# A nanobody against a CdvA-like coiled-coil protein

The starting design was a nanobody modelled against a mostly helical surface of a CdvA-like coiled-coil domain-containing protein from Candidatus Bathyarchaeota.

Target: MRDGTDEIIKTKLYGEIETLEQQYRALKGYLAGKDDNSLEIVGAAKGFRDTLNKISTRVLTLYTLEGQKTKITWDSLLTNIDNALETLKSSRSKPKPAIQLALNISEPKIEEVMSYLLTLKKSLQ

Starting design: EVQLVESGGGLVQPGGSLTLSCAASGFTFSDYIMAWYRQAPGKKRELVAYIDNDGLQSYMKSVKGRFTISRDNAKNSVYLQMNSLRAEDTAVYYCAAVSGRNLEMYWGQGTLVTVSS

Here is the predicted structure of the unmutated complex.
Amino acid sequence: MRDGTDEIIKTKLYGEIETLEQQYRALKGYLAGKDDNSLEIVGAAKGFRDTLNKISTRVLTLYTLEGQKTKITWDSLLTNIDNALETLKSSRSKPKPAIQLALNISEPKIEEVMSYLLTLKKSLQ
Amino acid sequence: EVQLVESGGGLVQPGGSLTLSCAASGFTFSDYIMAWYRQAPGKKRELVAYIDNDGLQSYMKSVKGRFTISRDNAKNSVYLQMNSLRAEDTAVYYCAAVSGRNLEMYWGQGTLVTVSS
Repeated sequence: MRDGTDEIIKTKLYGEIETLEQQYRALKGYLAGKDDNSLEIVGAAKGFRDTLNKISTRVLTLYTLEGQKTKITWDSLLTNIDNALETLKSSRSKPKPAIQLALNISEPKIEEVMSYLLTLKKSLQ
Repeated sequence: EVQLVESGGGLVQPGGSLTLSCAASGFTFSDYIMAWYRQAPGKKRELVAYIDNDGLQSYMKSVKGRFTISRDNAKNSVYLQMNSLRAEDTAVYYCAAVSGRNLEMYWGQGTLVTVSS
């Protein structure tokens, strides 16, 4: 329970939440712009997805491993982004429409996740 | 198909040592947190140790300094080195795997460790 590991995880989690917020803002900026931005969109989407997956692991470790006390689910959001990224590998689909679609269908879950993470970040200070 | 197979349990005297192993298959091993749980007769299953994707280890207080968890991603295996064993360490030990993105934990069948003189 309290062997010092929780403090290490909390420090990582705080920084990862801030990174996720920055990545999400950057991704939305690229999608809203008029320029092609294909490389930036793919990179930002991968970064957002990877950071979110790390955060899910921190939350599991801190709050869930000693019981099934999980308050939030991540799978549908990560799956939607993963599907879009996989489509871009195996087809000639343009990154902007594919990533925008994944974000659009995920909007309620993104709002739930980001609201949860904002509250969590405040509690880590 | 997910499988976790524990081995290495047995009868050992107090102060002795054992190494438990867990061989995993059917999932991307490096994406999972690996953990050891134990359940003594008449008690609830309790978390003994875990090791995350980054190799960060954590232990319950009563085993810290005596037990060491490790993983070998190339062999899809996790280990629990148990030293300075005590009678209260007697339990069935379970390997478990979980990722943060879903809530389902995968479990092995367990391996019995008996510490008795």

With each chain numbered sequentially, binder Ile33, Tyr50 and Val98 covered a central patch formed by target Thr57, Leu60, Thr61 and Leu65. In CDR2, Asp52 and Asp54 paired with target Arg58, while CDR3's Arg101 formed salt bridges with target Asp75 and Asp82.

All structures and outcomes here were computed, not measured. Each trial altered the best design so far, called the working design.

## Trial 1: S58N/Y59N

S58N/Y59N made binding less likely, by the model. Binder Ser58 and the backbone of Tyr59 had both hydrogen-bonded to target Asp3. The variant could not be placed reliably, perhaps because this attachment near the target's N-terminus was disturbed.

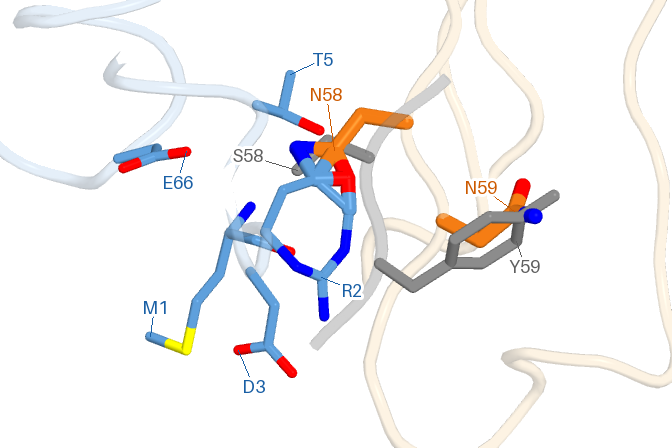
S58N/Y59N near target Asp3 and Thr5, with old side chains gray, new ones orange and target residues blue. Each close-up shows one of several predicted models, with close polar atoms joined by dashes; the text counts only contacts that most of the models share.

## Trial 2: V98Y/G100W

With V98Y/G100W, the predicted chance of binding fell. Binder Val98 had rested against target Leu60 and Leu65, while Gly100 skimmed the surface nearby. No dependable pose emerged; two aromatic rings may have been hard to fit there.

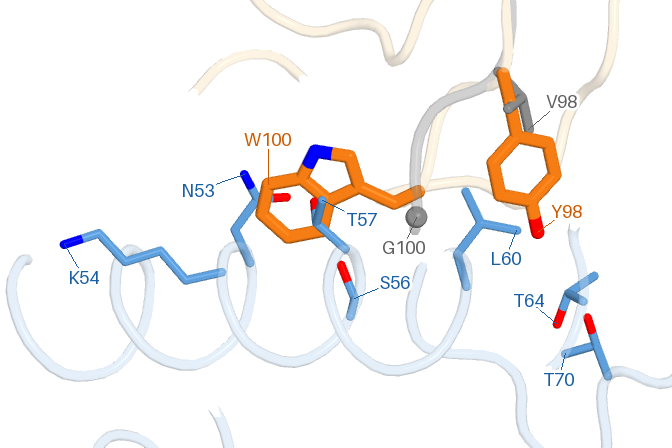
V98Y/G100W beside target Ser56, Thr57 and Leu60.

## Trial 3: S99R/G100L

The model rated S99R/G100L less likely to bind. Binder Ser99 and Gly100 had only grazed the helix around target Leu60. The variant's position was uncertain, and such light contacts do not explain the decline.

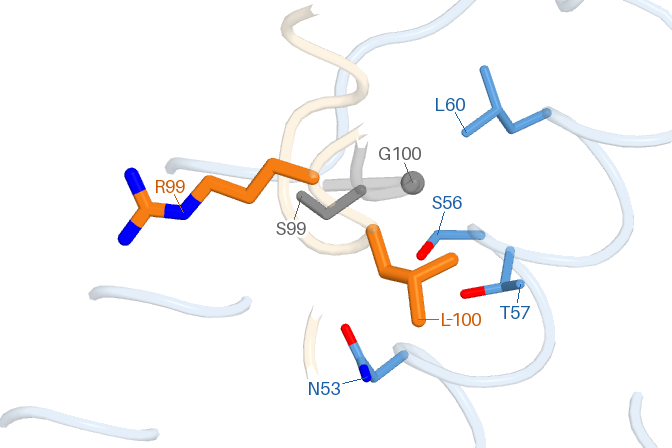
S99R/G100L with target Ser56, Thr57 and Leu60.

## Trial 4: L56I/G100K

L56I/G100K was more likely to bind, by the model, and became the working design. Binder Leu56 had touched target Thr5, Ile8 and Ile9, whereas isoleucine met target Lys12. Binder Lys100 lay against target Thr57 and Leu60, and its backbone hydrogen-bonded to target Ser56.

Lysine's flexible hydrocarbon stem can cover surface that glycine leaves bare, though neither change was tested alone. Binder Asp52 and Met105 also gained contact with target Thr57 and Thr64, respectively.

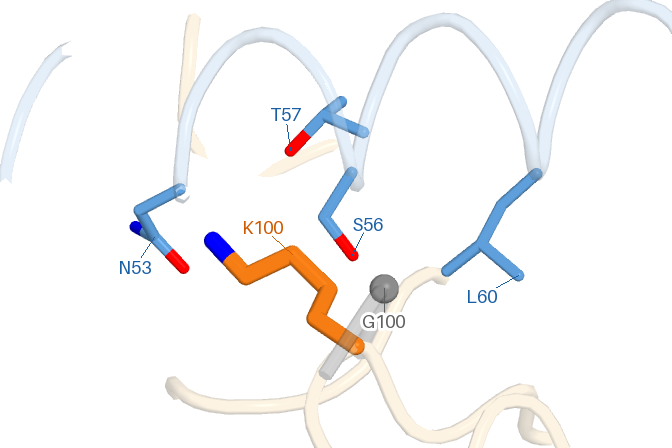
G100K beside target Ser56, Thr57 and Leu60.

## Trial 5: S58L/R101D

After S58L/R101D, modelled binding was far less likely. Binder Ser58 had hydrogen-bonded to target Arg2, Asp3 and Thr5, and binder Arg101 had paired with target Asp75. Leucine lacks serine's hydroxyl, and aspartate would bring acid near acid. Either could explain why no convincing pose appeared.

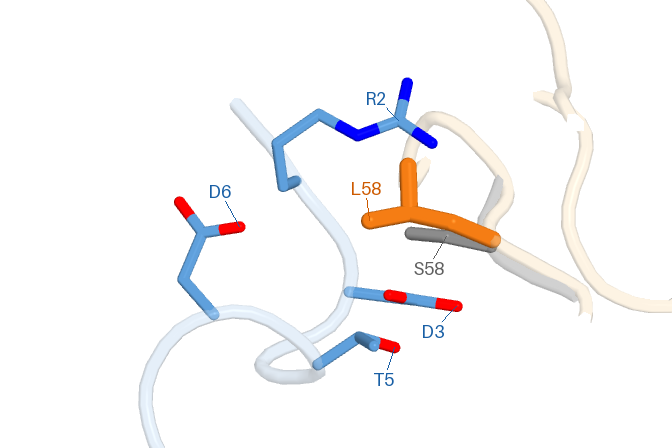
S58L near target Arg2, Asp3 and Thr5.

## Trial 6: R101I/L103S

R101I/L103S left the predicted likelihood of binding about the same and was not kept. Binder Ile101 gave up arginine's bonds to target Asp75 and Thr79, and binder Ser103 lost leucine's packing against target Leu60, Thr70 and Thr73.

Removing a positive charge near target Arg49 may have compensated. Binder Lys100 also exchanged its bond to target Ser56 for hydrogen bonds to target Asn53 and Thr57.

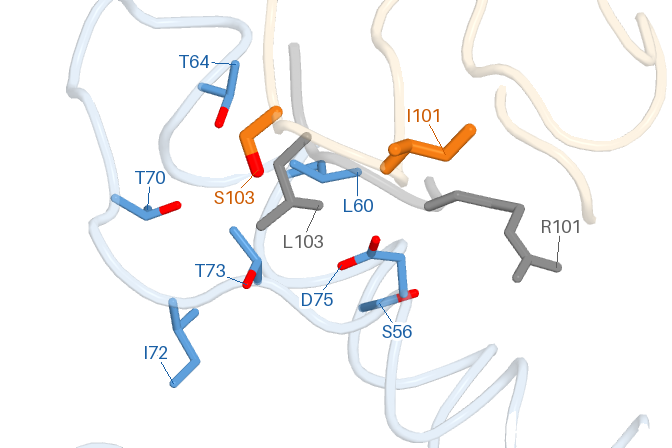
R101I/L103S with target Leu60, Thr70, Thr73 and Asp75.

## Trial 7: S58Q/K100Q

The S58Q/K100Q variant was predicted to be much less likely to bind. It replaced the serine bonded to the target's N-terminal stretch and the lysine lying on target Thr57 and Leu60. No clear pose resulted, suggesting that polarity alone could not preserve both sets of contacts.

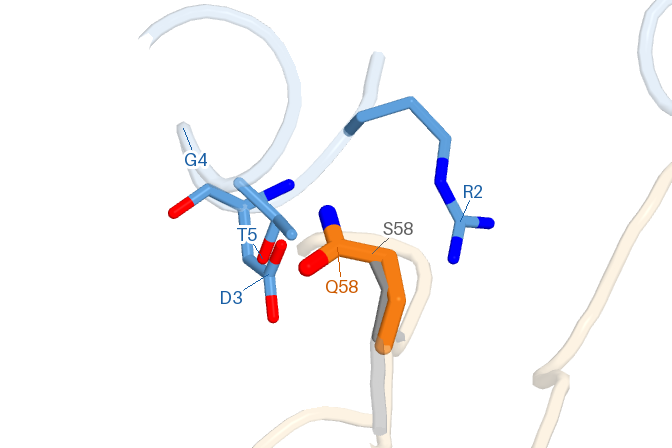
S58Q beside target Arg2, Asp3 and Thr5.

## Trial 8: D52Q/S99M

D52Q/S99M sharply lowered the computed chance of binding. Binder Asp52 had sat against target Thr57, while binder Ser99 scarcely reached target Leu60. Losing a negative charge near target Arg58 may have mattered, but the variant gave no trustworthy structure to check.

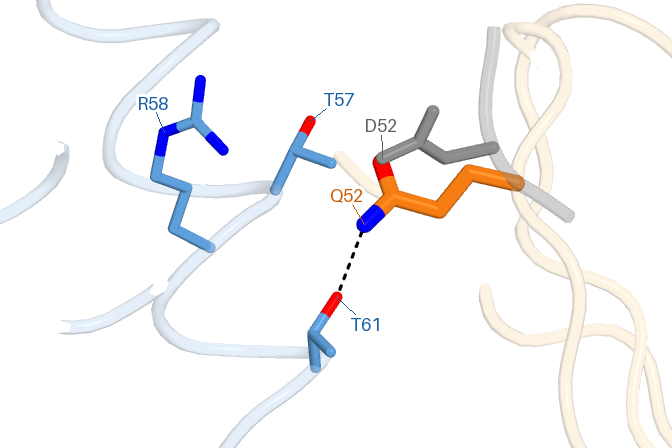
D52Q with target Thr57, Arg58 and Thr61.

## Trial 9: V98M/S99L

V98M/S99L came out less likely to bind in the model. Both new side chains were hydrophobic, like target Leu60 and Leu65 beside binder Val98, yet the nanobody's placement became uncertain. Shape may have mattered more here than added nonpolar surface.

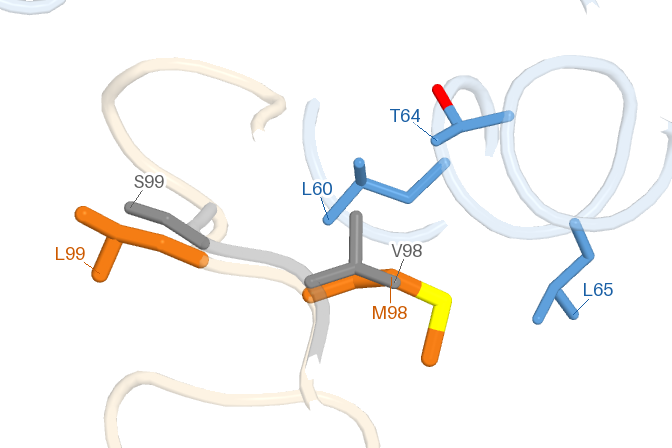
V98M/S99L near target Leu60, Thr64 and Leu65.

## Trial 10: I33T/S99N

For I33T/S99N, the model judged binding less likely. The pose shifted: binder Thr33 met target Thr61 instead of Thr57 and Leu60, and binder Asn99 found no steady partner. Binder Asp54 lost its salt bridge to target Arg58. New contacts with target Ile8 and Leu62 apparently did not make up the difference.

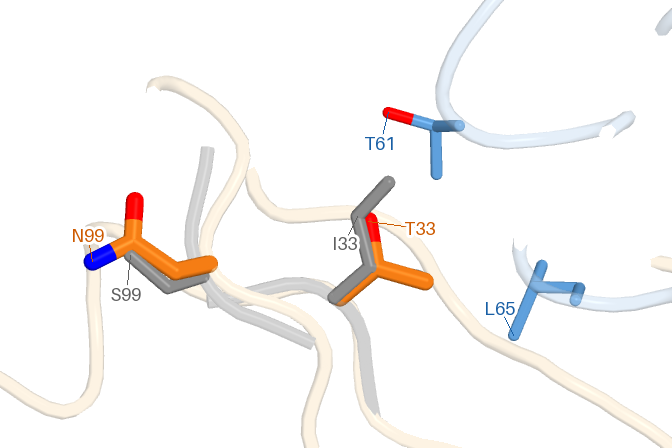
I33T/S99N with target Thr61 and Leu65.

## Trial 11: I56L/Y59W

I56L/Y59W reduced the predicted likelihood of binding. Binder Ile56 had leaned on target Lys12, and binder Tyr59 had held target Asp3 through its backbone. The pose was unresolved. Since the starting design accommodated leucine, tryptophan was a plausible but unproven cause.

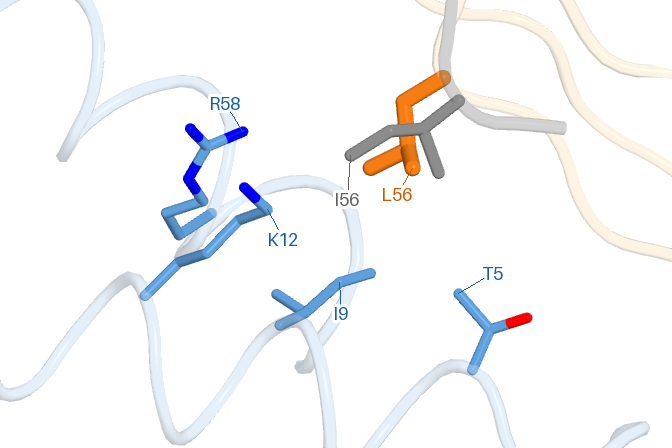
I56L beside target Thr5, Ile9 and Lys12.

## Trial 12: R101D/L103S

By the model, R101D/L103S was far less likely to bind. It had no reliable pose, although it differed from the neutral R101I/L103S variant only at binder position 101. That comparison isolated aspartate as more damaging than isoleucine, probably through repulsion from target Asp75, arginine's former partner.

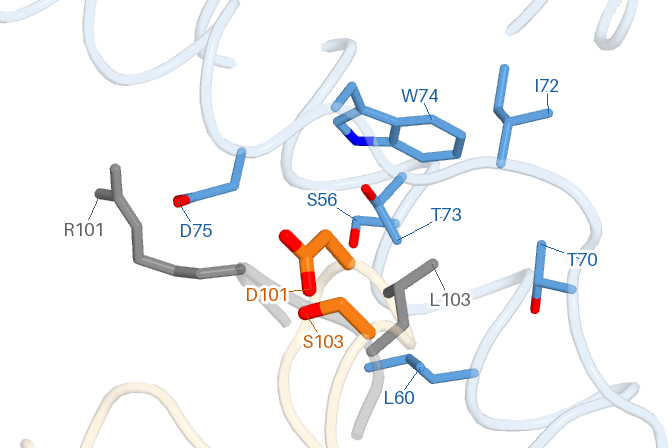
R101D/L103S near target Leu60, Thr73 and Asp75.

## Trial 13: I56S/S58Y

With I56S/S58Y, binding became much less likely in the prediction. Shrinking binder Ile56 presumably removed its packing against target Lys12, while a rigid tyrosine may not have reproduced serine's bonds to target Arg2, Asp3 and Thr5. The new contacts could not be established.

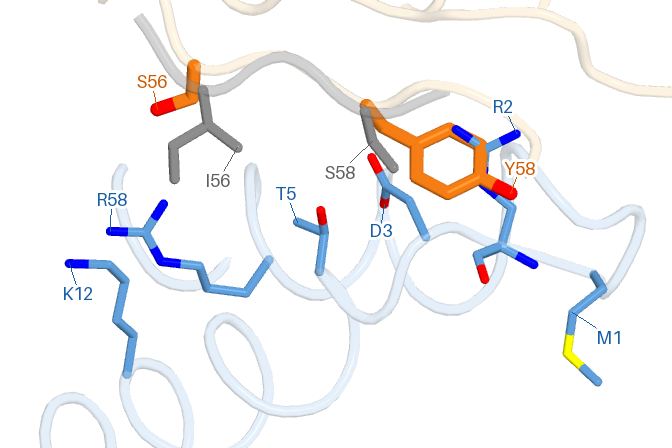
I56S/S58Y with target Arg2, Asp3, Thr5 and Lys12.

## Trial 14: K100N/L103S

K100N/L103S made the nanobody far more likely to bind, by the model, and both changes were carried forward. Where lysine had lain on target Thr57 and Leu60, binder Asn100 hydrogen-bonded to target Asn53 and Ser56 and nestled against target Trp74 and Leu78. Binder Ser103 lost leucine's packing and only brushed target Thr64.

A short amide seemed well suited to polar groups bordering a hydrophobic patch. The contacts pointed toward Asn100, but it was never tested without Ser103, so the gain belonged to the pair.

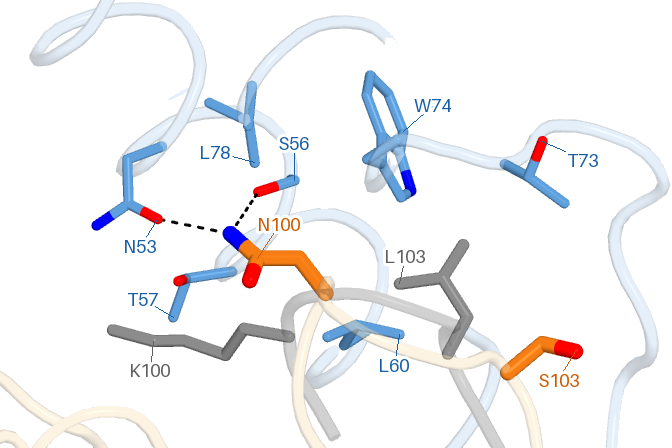
K100N/L103S among target Asn53, Ser56, Trp74 and Leu78.

## Trial 15: V98I/S99H

V98I/S99H was computed to be less likely to bind. Binder Ile98 pressed against target Leu60 and Leu65, which valine by then only grazed, and His99 remained as peripheral as serine. However, binder Asn100 lost its packing against target Ser56 and Trp74, and binder Asp54 approached the like-charged target Glu16. These costs may have outweighed the closer local fit.

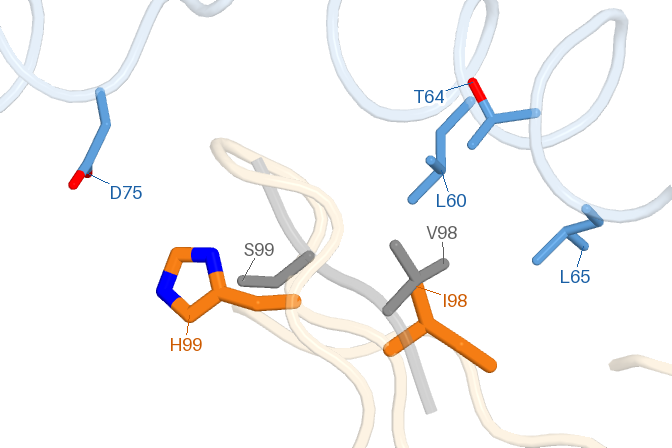
V98I/S99H beside target Leu60, Thr64 and Leu65.

## Trial 16: Y50D/S58R

Y50D/S58R raised the modelled likelihood of binding and entered the working design. Binder Asp50 kept tyrosine's contact with target Leu65 but lost target Thr61. Binder Arg58 traded serine's hydrogen bonds to target Arg2 and Asp3 for salt bridges with target Asp6 and Glu66. It also lay along target Thr5, Ile9 and Thr61, bonding to the backbone of the last.

Arginine's reach and charge may explain why this variant improved when those with asparagine, leucine, glutamine or tyrosine there did not, despite the nearby target Arg2. The smaller Asp50 may also have made room for it.

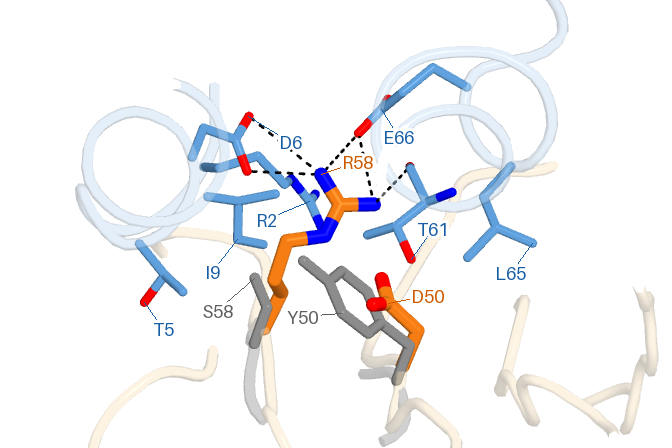
Y50D/S58R with target Asp6, Thr61, Leu65 and Glu66.

## The final design

The best design carried Y50D/L56I/S58R/G100N/L103S. It was far more likely to bind than the start, by the model, and its interface was predicted with confidence.

Final design: EVQLVESGGGLVQPGGSLTLSCAASGFTFSDYIMAWYRQAPGKKRELVADIDNDGIQRYMKSVKGRFTISRDNAKNSVYLQMNSLRAEDTAVYYCAAVSNRNSEMYWGQGTLVTVSS

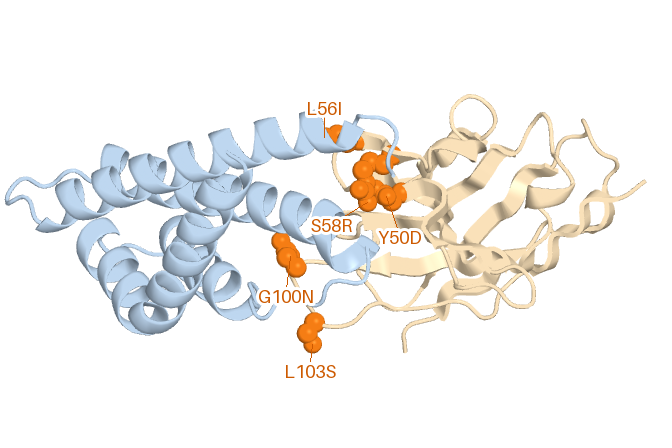
The final complex, with the target pale blue, the binder pale orange and side chains that differ from the start as orange spheres.

## What this target wants from a binder

The predictions favored modest hydrophobic side chains over target Leu60 and Leu65, supplied by binder Ile33, Ala35, Val98 and Met105. Binder Ile56 similarly covered target Ile9 and Lys12.

Around that center, they favored matched polar groups. Binder Arg58, introduced with Asp50, spanned target Asp6 and Glu66. Binder Asn100, introduced with Ser103, offered a short amide to target Asn53 and Ser56. Binder Asp52 paired with target Arg58, and binder Arg101 with target Asp75 and Asp82, although isoleucine at 101 was tolerated alongside Ser103.

The clearest thing to avoid, by the model, was aspartate at binder position 101. Variants that enlarged binder Val98 or Ser99, or replaced Ile33, Asp52 or Tyr59, also fared worse, though always with a second change that could share the blame.